The starting design was a 120-residue nanobody modelled against a probable nicotinate-nucleotide adenylyltransferase from Desulfobulbaceae. Its CDR3 loop reached in to the target's strands, while CDR1, CDR2 and part of the framework lay against a helix and nearby loops.

Target sequence: MYVNKKPHRIGVFGGTFDPVHEGHVRLAGYVLRKKLVQEILFLPAAQPPHKETAMAPFVHRVAMLKIALTAGSDMSVSTLESRRCGPSYTVDSLQALQREYPGTRLAFLMGADSLMELHQWFRYSEILHLADLIVVSRKGISDRKCTGAIRRLPGNFFPVSDSRSTFPIFRQTDGGATIYYLGDFSSPVSSSMVRRQLQAGNRPQGLDKNVFSYIQAHHLYGPQPCAT

Starting binder: EVQLVESGGGLVQPGGSLRLSCTTSTSINRFDGMGWYRQAPGKQRELVASISDDGRTYYADSMKGRFTISRDNARNTVFLEMNNLTTEDTAVYYCNAERDRMTRHGGEYWGQGTQVTVSS

Backbone model:
Amino acid sequence: MYVNKKPHRIGVFGGTFDPVHEGHVRLAGYVLRKKLVQEILFLPAAQPPHKETAMAPFVHRVAMLKIALTAGSDMSVSTLESRRCGPSYTVDSLQALQREYPGTRLAFLMGADSLMELHQWFRYSEILHLADLIVVSRKGISDRKCTGAIRRLPGNFFPVSDSRSTFPIFRQTDGGATIYYLGDFSSPVSSSMVRRQLQAGNRPQGLDKNVFSYIQAHHLYGPQPCAT
Amino acid sequence: EVQLVESGGGLVQPGGSLRLSCTTSTSINRFDGMGWYRQAPGKQRELVASISDDGRTYYADSMKGRFTISRDNARNTVFLEMNNLTTEDTAVYYCNAERDRMTRHGGEYWGQGTQVTVSS
């Protein structure tokens, strides 16, 4: 019998995952090792805003995610965004997840570059009411620049001390959202460079071998055949 | 707003050389990768060469040994050196840059293209 239990916390990892690669999986594992969440839910976008190039179909991006994630792990995939029409806005997905997981605390994963532009996201202030943020360092954005941006967010985010943590934590004065800044993660792999290697006919670095086999079997991302 | 401007295209005889330049309106260090694509009449756009933010280069198999991609971070410029050109290299060449953010808000950017014509 549980006498006292912390709320179950789900990390939400939104993205295109086009394709998923070792950088994604390592980031999810890194966040889990920091004990900020008990599980990571990968949330592939069905129709991400602002994409000019065609993505691999949603069903294939989900299949590749499932291949990359170990069965029975603390990592899983949601197909939530395939069930809505229109663009895949984060605020809508977080609202739907709150209904699907009542009593859980959501923490949304984002890069420092996304934090710097969070104020441009569709209905971004509502995101801060729906989830904590886990912000991960990105090349070209200093720790000072990112933590300064956190302090300028609406809701009066102030740094707090936690003797059990080695990374900055920010809380709103009224007990709202918490923001965690993880400044020591990096990965040399990106989906864009994986796709470019595949387009060049090369074997990509940082791509799971079974994901690569799936890509080849389904003719994803390779040189496109001539239209004639 | 990110802008990519290509230059250096033109008419060249078979066996000749050209150097394409792509200058960006922002630091090229902000992109995970930049590269060159080309589109010949009646064909789909295809990758020519790509260079990552850490300097790794990738080439389509048919371009290996003839084309060289490089970057100049101080000038926010990526170059494509094209040697031993043939008539099959005639195409519009496009500069491309991509920022792979961890969220769905990543960006892909294209230049307007520069014509390369290889003809006797």

Binder Met102 sat in a hydrophobic pocket lined by target Phe13, Leu27 and Met110, and binder Glu98 paired with target Lys51, Arg195 and Arg196. All structures and outcomes here were computed, so every statement about binding is a prediction rather than a measurement.

## Variant 1: position 58

The binder first received valine in place of Tyr58, a CDR2 residue resting against target Met193 and Gln197. Following this substitution, it was predicted to bind more strongly. Val58 kept only the Gln197 contact, while binder Arg30 gained a salt bridge to target Glu117, so the smaller side chain may have let the binder settle differently. This became the running best.

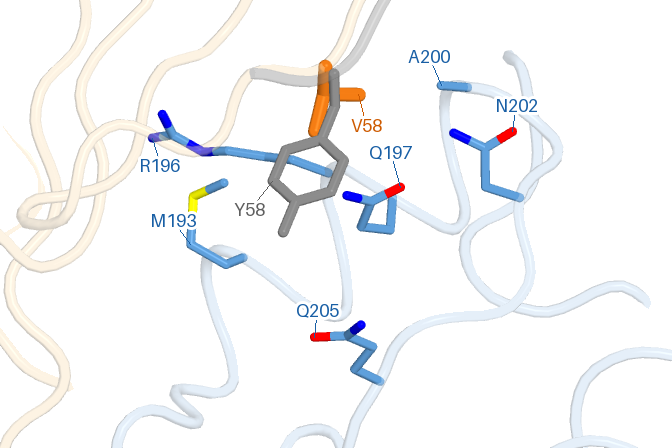
Valine (orange) in place of binder Tyr58 (gray), with target residues including Met193 and Gln197 in blue. Throughout, dashed lines are the polar contacts of just the one model drawn; the text follows the consensus of the predictions, so the two can differ.

## Variant 2: positions 32 and 107

This variant had leucine in place of Asp32 and alanine in place of Gly107. The aspartate had paired with target Arg138 and touched Ser190; the glycine had grazed target Glu52. Predicted binding suffered greatly. No reliable pose emerged, perhaps because the salt bridge was lost, although neither substitution was tested alone.

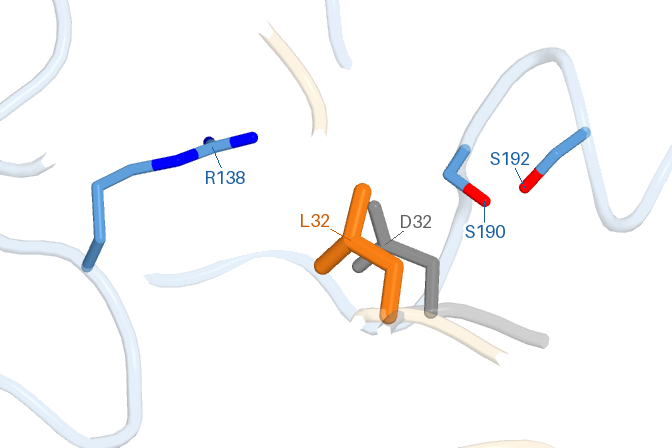
Leucine in place of Asp32, with target Arg138, Ser190 and Ser192.

## Variant 3: positions 100 and 103

Next came glycine in place of Asp100, which had brushed target Arg138, and isoleucine in place of Thr103, which had touched target Met110 and Trp121 and hydrogen-bonded to Ser114. The pair yielded a binder expected to grip far less firmly than the running best. It could not be placed with confidence, leaving the cause unresolved.

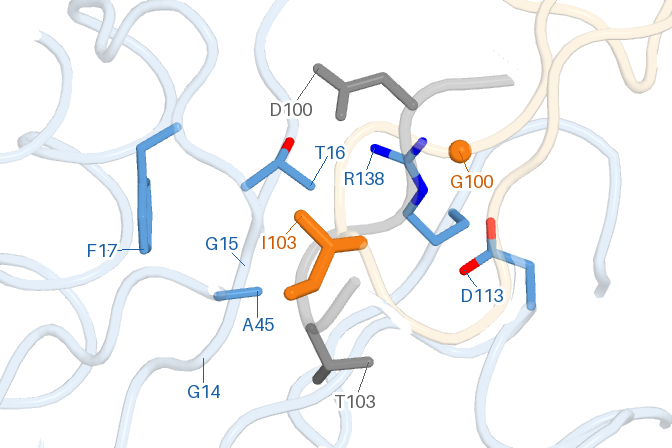
Glycine in place of Asp100 and isoleucine in place of Thr103, overlaid on the earlier pose near target Gly14 and Arg138.

## Variant 4: positions 104 and 107

Glutamate in place of Arg104 accompanied arginine in place of Gly107. Arg104 had bonded to target Glu81, Ser88 and Thr90, while Gly107 lay near target Glu52. The binder was a comparable predicted hit to the running best and was not kept. Glu104 hydrogen-bonded to target Gly14 and Ser114, and Arg107 met target His50, possibly offsetting the lost bonds.

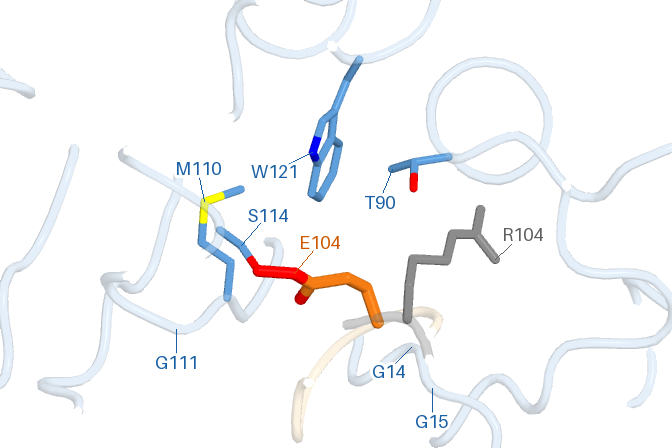
Glutamate in place of Arg104, with target Gly14, Thr90 and Ser114.

## Variant 5: position 98

Arginine in place of Glu98 reversed a charge that had paired with target Arg195 and Arg196. In short, the prediction was much worse binding. No dependable pose was found, plausibly because the target's arginines repelled the new one.

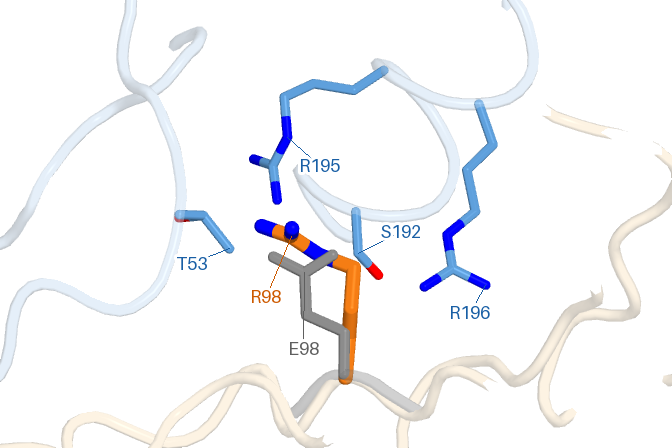
Arginine in place of Glu98, overlaid on the earlier pose beside target Arg195 and Arg196.

## Variant 6: positions 99 and 100

This variant combined lysine in place of Arg99, the partner of target Glu117, with asparagine in place of Asp100, which had skimmed target Arg138. Following these substitutions, the modelled binder bound far more weakly. Lys99 preserved the salt bridge and Asn100 made only glancing contacts, so the contacts did not explain the drop.

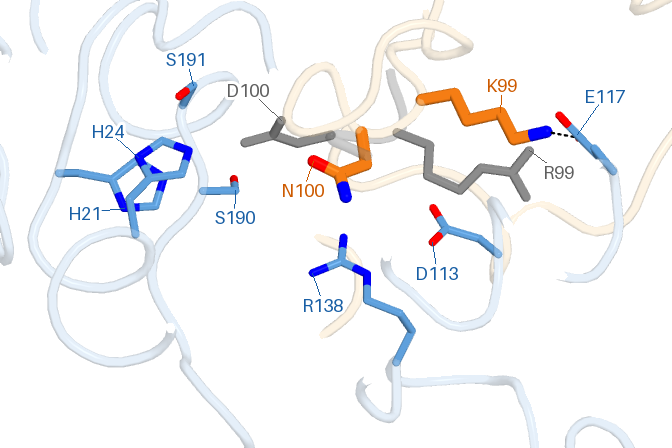
Lysine in place of Arg99 and asparagine in place of Asp100, with target Glu117 and Arg138.

## Variant 7: position 100

Asparagine in place of Asp100, at the edge of target Arg138, was then tried alone. Computed binding suffered severely, even though Asn100 gained a hydrogen bond to target Ser192. This substitution could therefore account for the previous result. Since the two side chains are similar in size, the negative charge probably mattered in this basic neighbourhood.

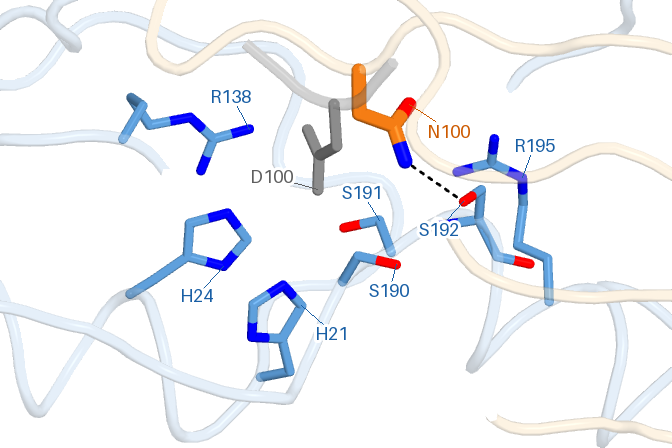
Asparagine in place of Asp100, with target Arg138, Ser192 and Arg195.

## Variant 8: positions 57, 100 and 104

Here the binder carried leucine in place of Thr57, tyrosine in place of Asp100 and glutamine in place of Arg104. The first two had grazed target Gln197 and Arg138, respectively; Arg104 had held target Glu81, Ser88 and Thr90. The result was predicted to grip much less firmly than the running best. Tyr100 hydrogen-bonded to target His24 and Arg138, and Gln104 lay against target Trp121. Losing the charge at position 100 was again a plausible cause, though not an isolated one.

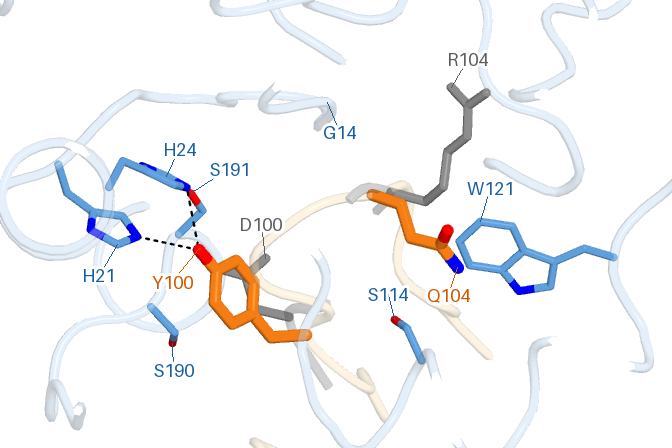
Tyrosine in place of Asp100 and glutamine in place of Arg104, with target His24 and Trp121.

## Variant 9: positions 29 and 103

Aspartate in place of Asn29, which had no steady contact, came with glycine in place of Thr103, which had touched target Met110, Ser114 and Trp121. This binder was a stronger predicted hit and became the running best. Asp29 remained unengaged, but Gly103 formed a backbone-to-backbone hydrogen bond with target Gly14, and binder Asp100 bonded to the backbone of target Ser192. Removing the side chain may have let the loop approach the strand, although the added charge could also have contributed.

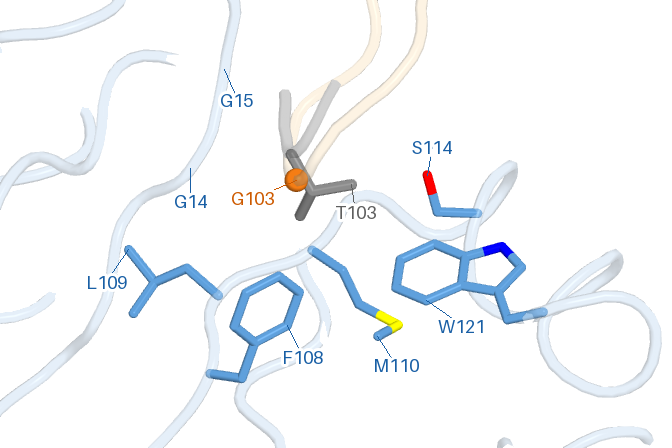
Glycine in place of Thr103, with target Gly14, Ser114 and Trp121.

## Variant 10: positions 29, 35 and 52

This variant had alanine in place of Asp29, aspartate in place of Gly35 and isoleucine in place of Ser52. Asp29 had no regular partner, Gly35 had brushed target Arg196, and Ser52 had rested on target Met193. In brief, much worse binding was expected. The pose was uncertain; larger side chains may have crowded the target helix.

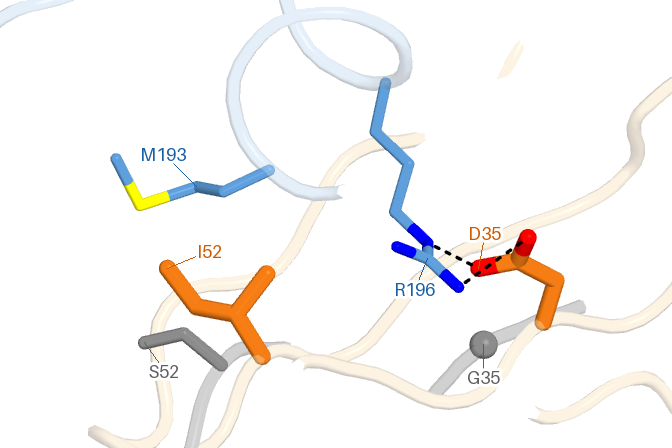
Aspartate in place of Gly35 and isoleucine in place of Ser52, with target Met193 and Arg196.

## Variant 11: position 98

Lysine in place of Glu98 altered the residue now bridging target Lys51, Arg195 and Arg196. Following this substitution, the binder was predicted to bind far more weakly. As with arginine, no reliable pose emerged, again suggesting charge repulsion.

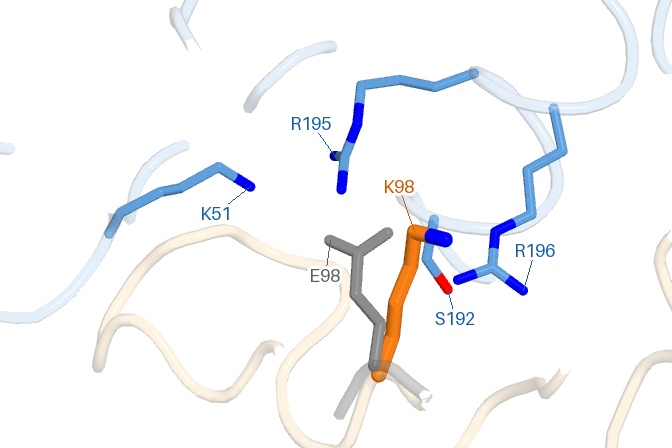
Lysine in place of Glu98, overlaid on the earlier pose beside target Lys51, Arg195 and Arg196.

## Variant 12: position 99

Asparagine went in place of Arg99, which by now only grazed target Asp113. Predicted binding was essentially unaffected, and the running best stood. Asn99 lightly touched target Arg138, apparently exchanging one marginal contact for another.

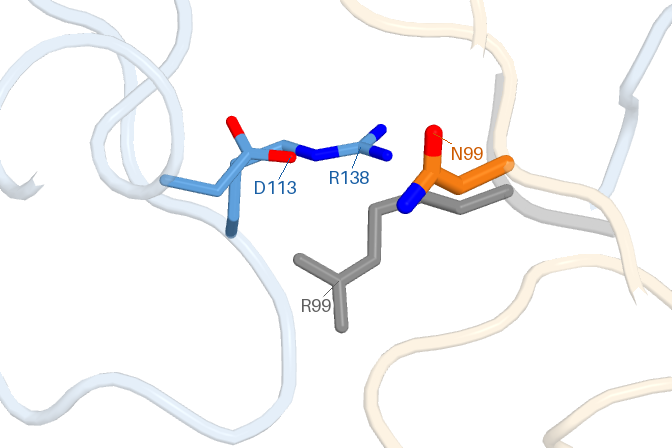
Asparagine in place of Arg99, with target Asp113 and Arg138.

## Variant 13: positions 51 and 52

Tyrosine in place of Ile51 was paired with asparagine in place of Ser52. Both old residues had touched target Met193, the isoleucine only faintly. The pair yielded a binder computed to grip less firmly than the running best. Asn52 kept its contact and Tyr51 made no steady one, while binder Ser50 lost target Arg196 and binder Arg56 lost target Pro188. The extra bulk may have shifted CDR2.

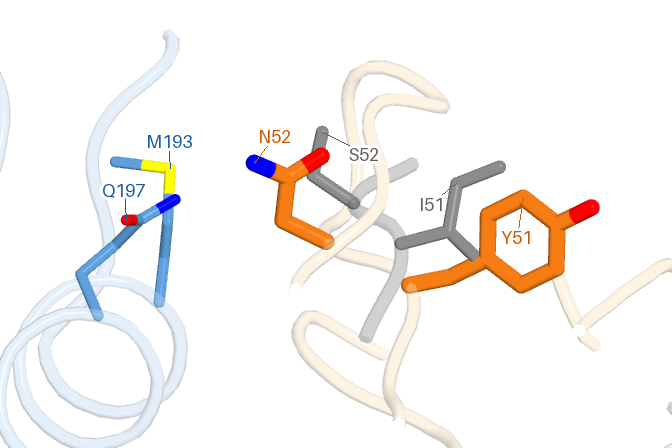
Tyrosine in place of Ile51 and asparagine in place of Ser52, with target Met193 and Gln197.

## Variant 14: positions 30 and 106

This variant had leucine in place of Arg30 and aspartate in place of Gly106, residues that had skimmed target Glu117 and His50, respectively. It was a stronger predicted hit than the running best and replaced it. Leu30 nestled against target Gly140 and Ile141, its backbone bonding to Arg138, while Asp106 hydrogen-bonded to target Thr16. The hydrophobic packing, the hydrogen bonds or both could have helped.

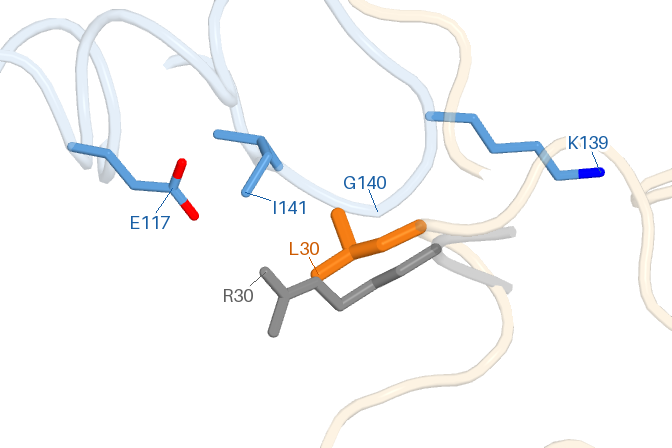
Leucine in place of Arg30, with target Glu117, Gly140 and Ile141.

## Variant 15: position 33

Tyrosine in place of Gly33 put a ring where the binder had lightly touched target Ser192, Met193 and Arg196. The prediction, in short, was far worse binding. Tyr33 pressed against Met193 and Arg196, but binder Leu30, Ser52 and Asp53 each lost a contact, suggesting that the ring wedged its neighbours away.

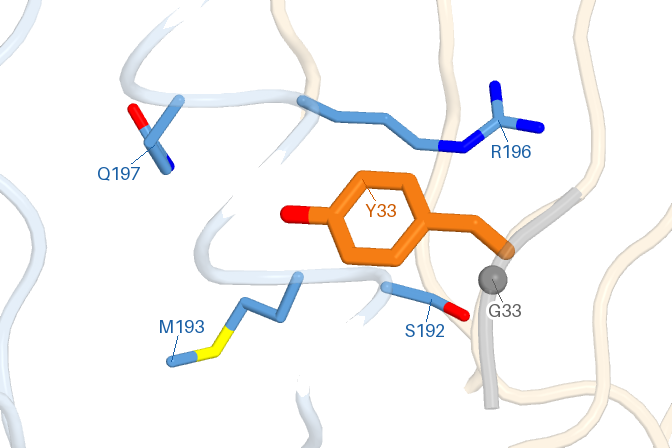
Tyrosine in place of Gly33, with target Ser192, Met193 and Arg196.

## Variant 16: positions 33, 99 and 102

Alanine in place of Gly33 came with glutamine in place of Arg99 and isoleucine in place of Met102. Gly33 had skimmed the target helix and Met102 had occupied the hydrophobic pocket. Arg99 had paired with target Asp113 and Glu117, but close to the like charge of Arg138. Following these substitutions, the binder was predicted to bind more strongly, and all were kept. Ala33 fitted against target Ser192 and Met193, Gln99 hydrogen-bonded to target Asp113, and Ile102 retained target Phe13, Leu27, Leu109 and Met110 while losing Val136. A methyl group may have fitted where a ring could not, and glutamine may have eased repulsion, but their effects were not separated.

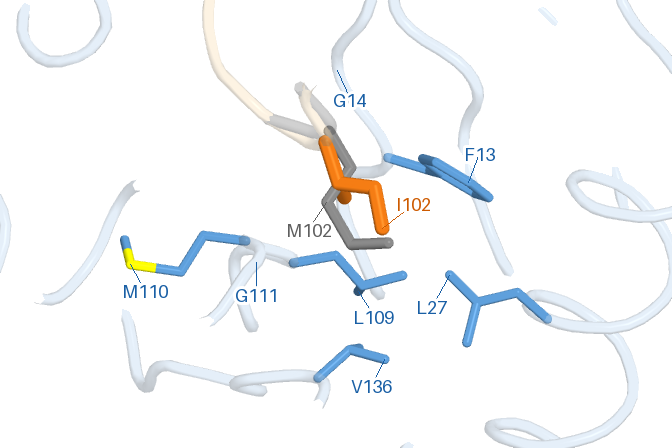
Isoleucine in place of Met102, with target Phe13, Leu27, Leu109 and Met110.

## What the target wants from a binder

Variant 16 was the best overall, with a confidently modelled interface and far better predicted binding than the start. It had acquired Asp29, Leu30, Ala33, Val58, Gln99, Ile102, Gly103 and Asp106.

Final binder: EVQLVESGGGLVQPGGSLRLSCTTSTSIDLFDAMGWYRQAPGKQRELVASISDDGRTVYADSMKGRFTISRDNARNTVFLEMNNLTTEDTAVYYCNAEQDRIGRHDGEYWGQGTQVTVSS

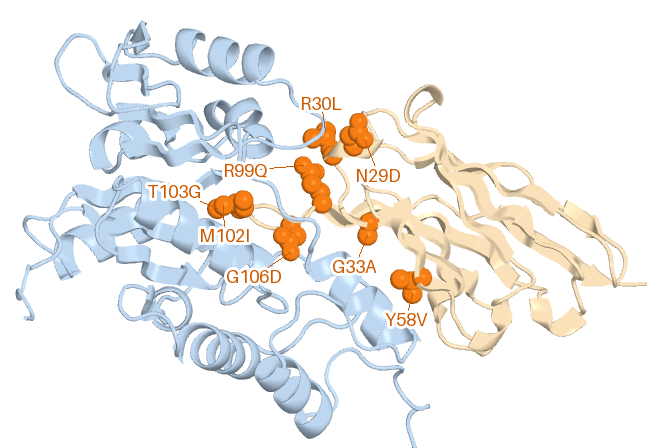
The final complex, with the target pale blue, the binder pale orange and side chains that differ from the start as orange spheres.

The predictions most clearly favored acidic residues in CDR3: Glu98 facing target Arg195 and Arg196, and Asp100 beside target Ser191 and Ser192. A hydrophobic side chain at binder position 102 occupied the pocket in every running best, and valine was preferred to tyrosine at 58. Combined substitutions gave more tentative support to glycine at 103, alanine at 33, leucine at 30, aspartate at 106 and a neutral polar residue at 99. The predictions argued against a positive charge at 98, loss of the charge at 100 and a large ring at 33. Less certainly, they also disfavored removing binder Asp32 or adding bulk at 35, 51 and 52, near the target helix.